Student: How does a nanobody grip a site where greasy, flexible methionines sit among positive charges? The target is a TfoX N-terminal domain-containing protein from Rhodobacterales.

Target: MAYDDGMAAQLRDDLGDLEGLREVKMFGGLCFMWRGNMLCGAHGQNGGGGLMRVGKDWHARALSLPGVRPMAMTGRSMTGFVDLDETAMGDDTVRAAALAMAKEFVGALPAK

Starting nanobody: EVQLVESGGGLVQPGGSLTLSCAASGFTSSILEMAWYRQAPGKKRELVAGILSNGRTDYADSVKGRFTISRDNAKNSVYLQMNSLRAEDTAVYYCAAFVLDGDSDDLNLYWGQGTLVTVSS

Tutor: It has to cover oily surface without stranding polar groups. Every structure and binding outcome here is computed, not measured. Numbering runs sequentially along each chain, not by an antibody scheme, and each candidate builds on the best so far, the baseline.

Student: I'm curious whether F to M at position 98 with L to I at 107 holds the target more firmly.

Tutor: Yes, far more firmly in the prediction, and this becomes the baseline. In the CDR3 loop, M98 keeps target M26 and C31 but leaves M38, while I107 keeps target F81 and trades M78 for M38 and M71. The pair may fit better, though neither earns credit alone.

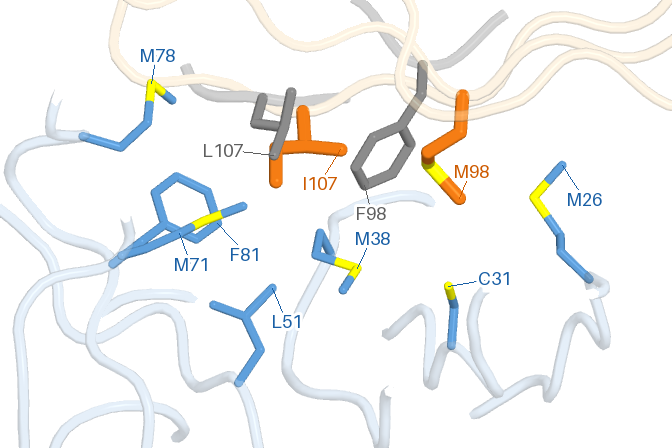
F to M at 98 and L to I at 107 near target M26, M38 and F81, with old side chains gray, new orange and target blue. Dashes in these pictures mark polar contacts in a single prediction; only those that persist from model to model count as bonds in the text.

Student: Is M to W at position 98 with I to W at 107 an improvement or a regression?

Tutor: A predicted regression. The tryptophans touch more target residues, but binder E33 loses its hydrogen bond to target G28's backbone. Their bulk may disturb neighboring contacts.

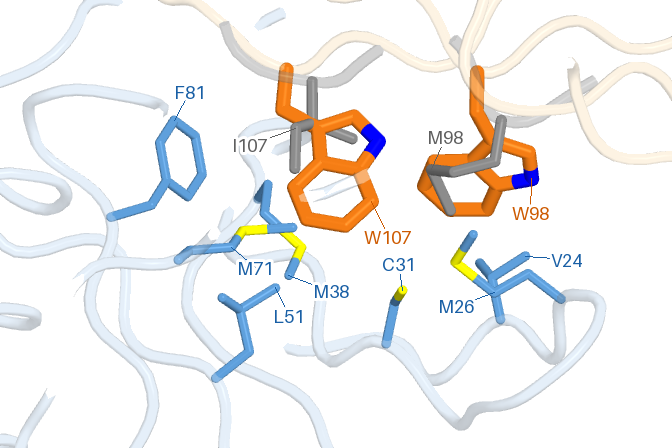
M to W at 98 and I to W at 107 near target M26, M38 and L51.

Student: Does S to W at position 104 give better affinity?

Tutor: No, about equal predicted affinity. Unlike serine, this CDR3 tryptophan rests against target R76, but lost contacts with target T79 and M71 may offset that.

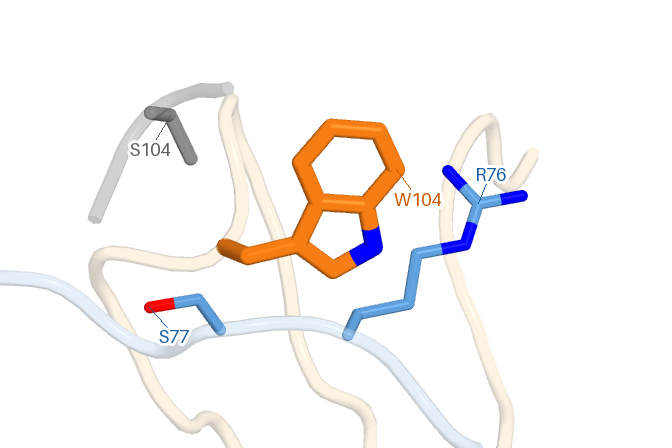
S to W at 104, overlaid near target R76 and S77.

Student: Any binding penalty from L to T at position 100?

Tutor: None predicted, and no bonus. This CDR3 residue keeps target M78 and gives up M73, apparently at little cost.

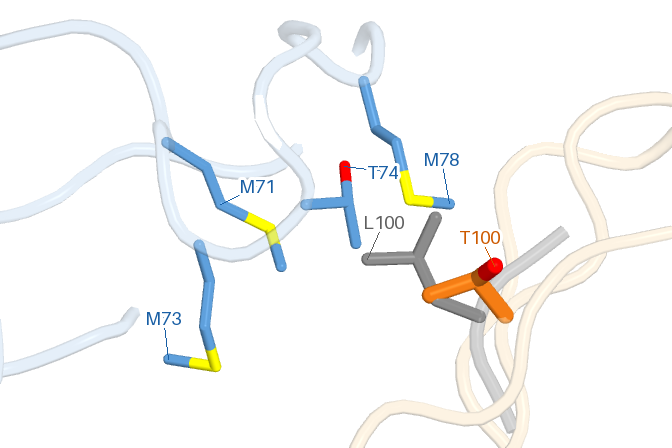
L to T at 100 near target M73 and M78.

Student: Should I worry about D to Y at position 58 with I to L at 107?

Tutor: Yes, binding is predicted to worsen. Y58 in CDR2 adds a hydrogen bond to target F27's backbone, but L107 loses target M71, the pose shifts, and framework L47 leaves target M26 and F27. Either mutation could be responsible.

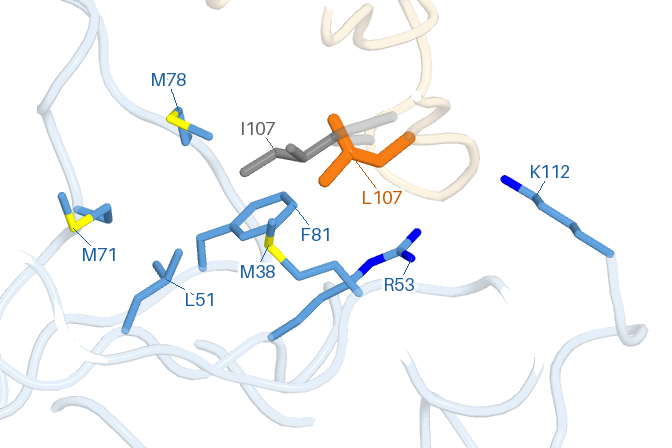
I to L at 107 near target M38, M71 and F81.

Student: Can D to Q at position 105 out-bind the baseline?

Tutor: No, the prediction is a tie. This CDR3 residue exchanges a hydrogen bond with target R53 for one with T79's backbone and reaches M78, seemingly an even trade.

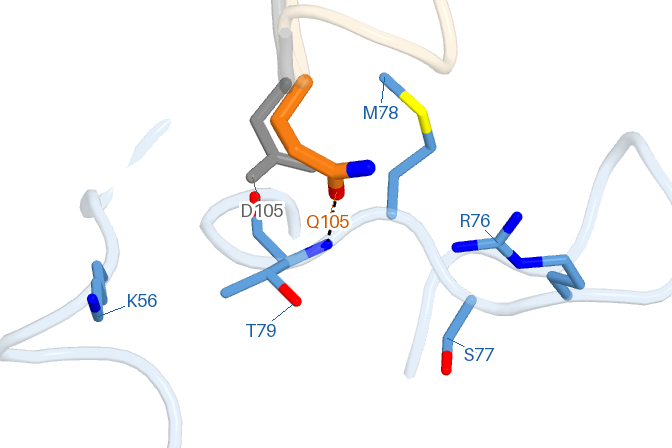
D to Q at 105 near target M78 and T79.

Student: I wonder whether S to R at position 30 with L to V at 100 tightens the grip.

Tutor: No, the modelled grip is just as firm. R30 in CDR1 settles against target T74, which serine only grazes, while the shorter V100 loses target M73.

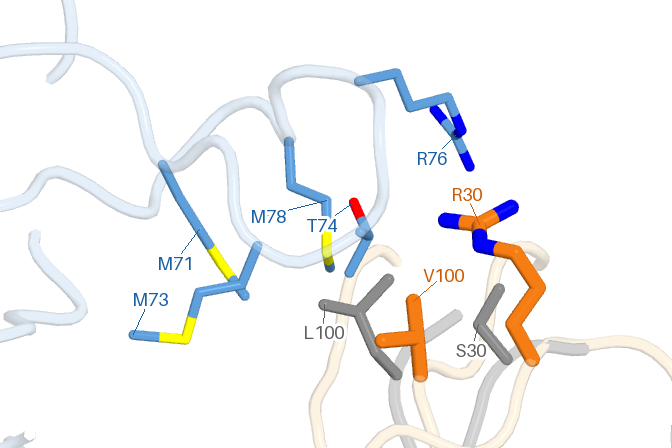
S to R at 30 and L to V at 100 near target M73, T74 and M78.

Student: Is G to N at position 102 a step forward or back?

Tutor: Neither; computed binding is on par. Both residues merely brush target R76 and M78 from CDR3.

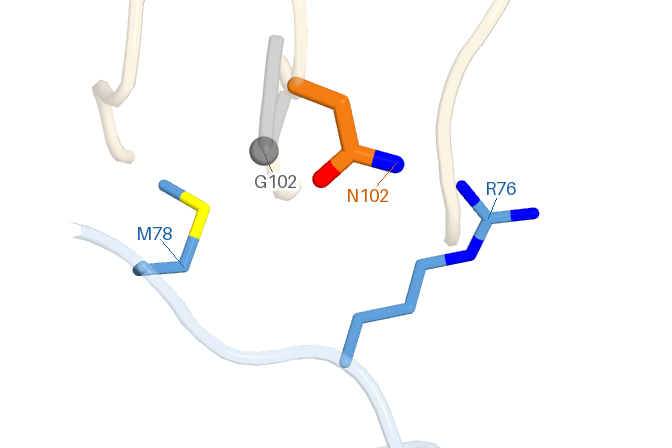
G to N at 102 near target R76 and M78.

Student: Does E to P at position 33 improve affinity?

Tutor: No, predicted affinity is far poorer. E33 in CDR1 lies against target M26 and F27 and hydrogen-bonds to the backbone of F27 and G28. Proline's side chain cannot make those bonds and may distort the loop; the pose shifts.

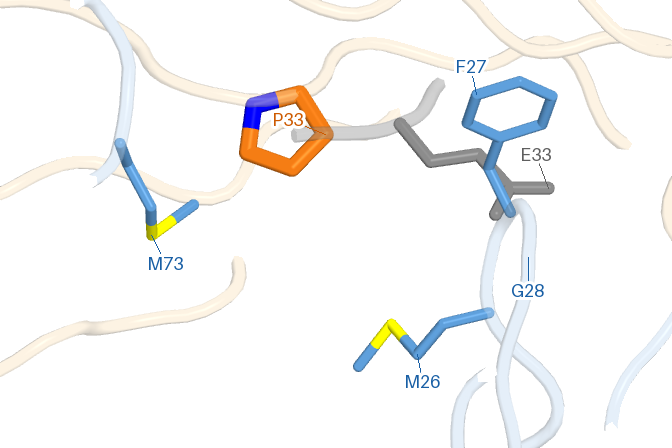
E to P at 33 near target M26, F27 and G28.

Student: Any penalty from L to Y at position 32 with E to P at 33?

Tutor: Yes, a large predicted penalty. Baseline L32 touches target M73, but this candidate has no reliable placement to compare. Proline alone is very damaging, so tyrosine's effect is unclear.

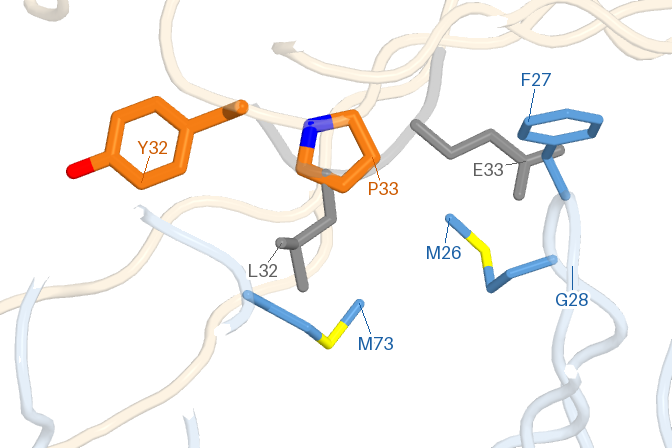
L to Y at 32 and E to P at 33 near target F27, G28 and M73.

Student: Might I to F at position 107 harm binding?

Tutor: Yes, it is expected to weaken. The ring keeps target M38 and F81 but swaps M71 for L51. With the tryptophan candidate, this suggests a preference for something compact.

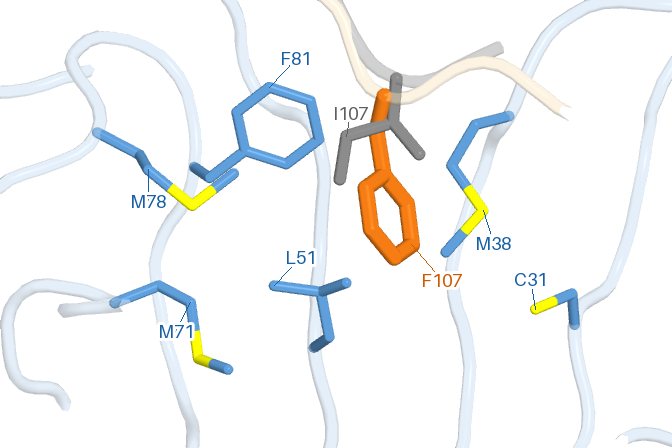
I to F at 107 near target M38, L51, M71 and F81.

Student: Can D to Y at position 101 with L to G at 109 beat the baseline?

Tutor: No, it is predicted to fall far short, with no trustworthy pose. In the baseline's CDR3, D101 only skims target M78, while L109 covers target V24. Glycine may remove that cover and loosen the loop, but neither mutation is isolated.

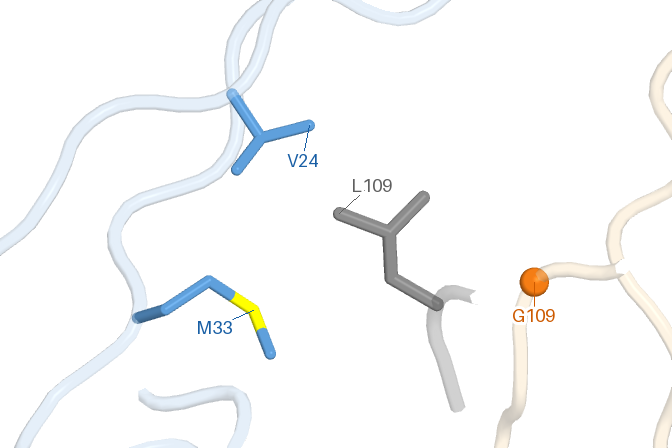
L to G at 109 near target V24 and M33.

Student: Would D to I at position 58 leave the target more firmly bound?

Tutor: No, less firmly, by prediction. Both residues touch target F27, and binder I107 loses target M71. The contacts don't clearly explain the decline.

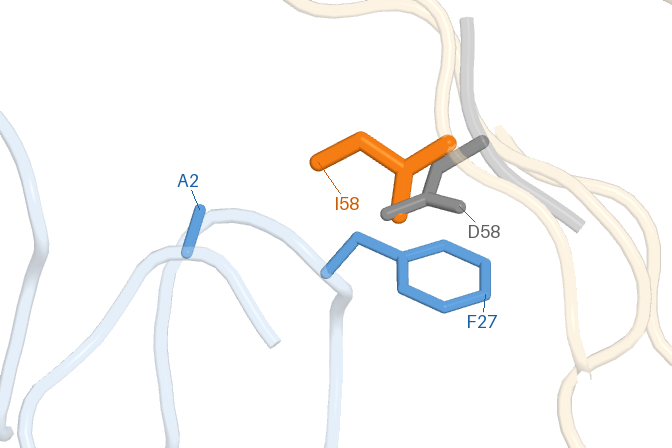
D to I at 58 near target A2 and F27.

Student: Is Y to R at position 59 with S to W at 104 an improvement or a regression?

Tutor: A predicted improvement, and both enter the baseline. W104 again meets target R76. Since it ties alone, R59 in CDR2 seems to matter, by itself or in combination. The contacts don't show why: like tyrosine, it hardly reaches target F27.

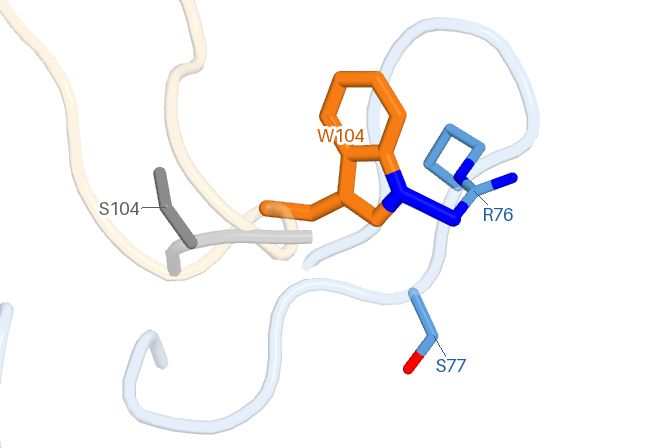
S to W at 104, overlaid near target R76 and S77.

Student: Does S to Y at position 30 give better affinity?

Tutor: Yes, better predicted affinity, so it carries forward. Serine only grazes target T74, whereas tyrosine lies against M73 and T74. Binder L100 and W104 also gain target M73, suggesting a hydrophobic cluster around that methionine.

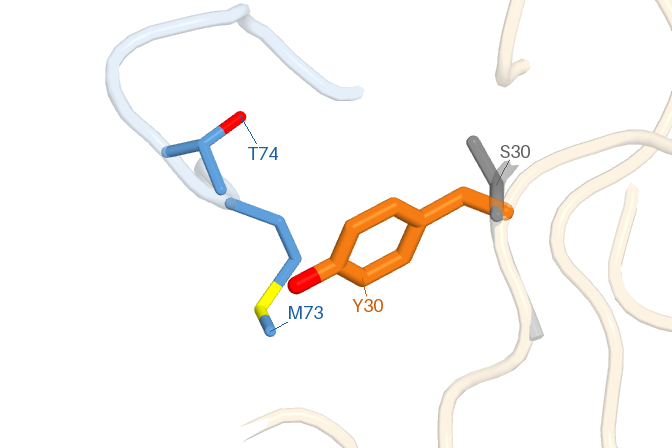
S to Y at 30 near target M73 and T74.

Student: Any cost to W to E at position 104?

Tutor: Yes, a computed penalty. Tryptophan covers target M73, R76 and M78, while glutamate finds no lasting contact. A broad ring apparently serves better than a charge opposite to R76's.

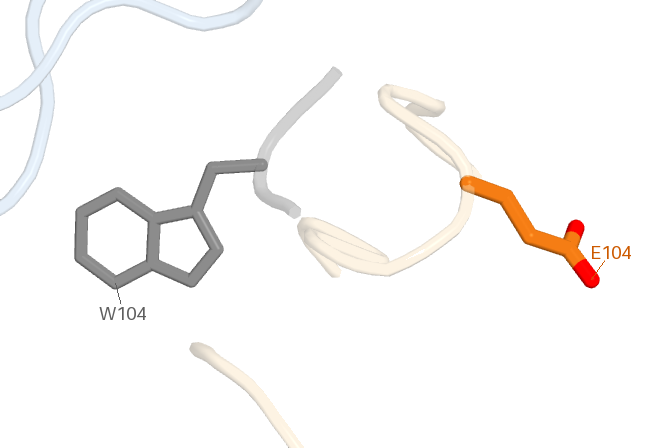
W to E at 104, with the old binder overlaid on the new pose.

Student: Should I be concerned about L to R at position 32 with N to T at 54?

Tutor: Yes, modelled binding worsens. R32 still touches target M73, and CDR2 position 54 has no stable contact either way. Charge beside the methionine may be unfavorable, but threonine could contribute.

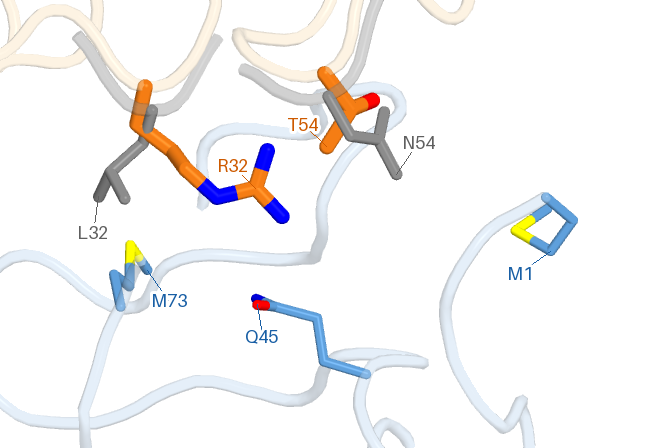
L to R at 32 and N to T at 54 near target M1, Q45 and M73.

Student: Can R to Y at position 56 with D to G at 106 out-bind the baseline?

Tutor: No, it is predicted to fall short. CDR2 position 56 loses only a glancing touch on target M1, whereas glycine in CDR3 removes salt bridges to target R53 and K112, the likelier cause.

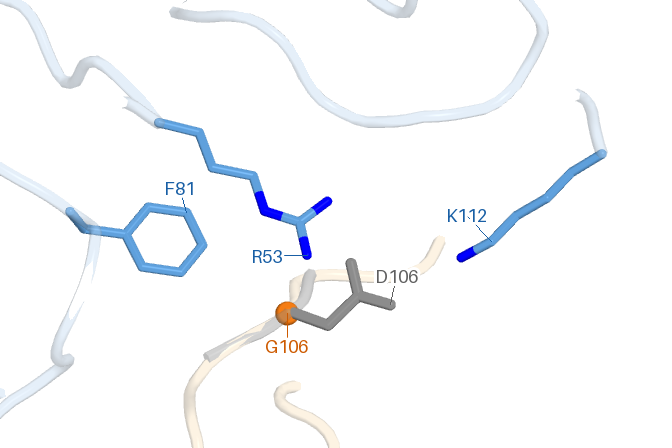
D to G at 106 near target R53, F81 and K112.

Student: Which design comes out best overall?

Tutor: The one carrying Y30, R59, M98, W104 and I107. It is predicted to bind far better than the start, with a confidently modelled interface.

Final nanobody: EVQLVESGGGLVQPGGSLTLSCAASGFTSYILEMAWYRQAPGKKRELVAGILSNGRTDRADSVKGRFTISRDNAKNSVYLQMNSLRAEDTAVYYCAAMVLDGDWDDINLYWGQGTLVTVSS

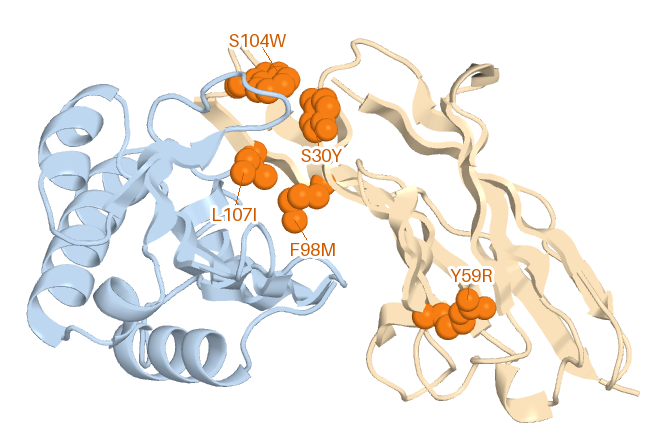
The final complex, with the target pale blue, the binder pale orange and changed side chains as orange spheres.

Student: So what does this target want from a binder?

Tutor: The predictions favor fitted hydrophobic packing: M98 and I107 together against target M26, C31, M38 and F81, L109 on target V24, and aromatic Y30 and W104 joining L32 around target M73. Framework L47 and Y37 hold the target stretch from K25 to F27.

They also favor polar anchors: E33 for the backbone of target F27 and G28, and probably acidic D106 for target R53 and K112. Binder D58 and R59 are worth keeping, for less clear reasons, while positions 100, 102 and 105 tolerate the mutations tried.

Avoid proline at 33, aromatics at 107, isoleucine at 58 and glutamate at 104. On the weaker evidence of paired mutations, also avoid tryptophan at 98, arginine at 32 and glycine at 106 or 109.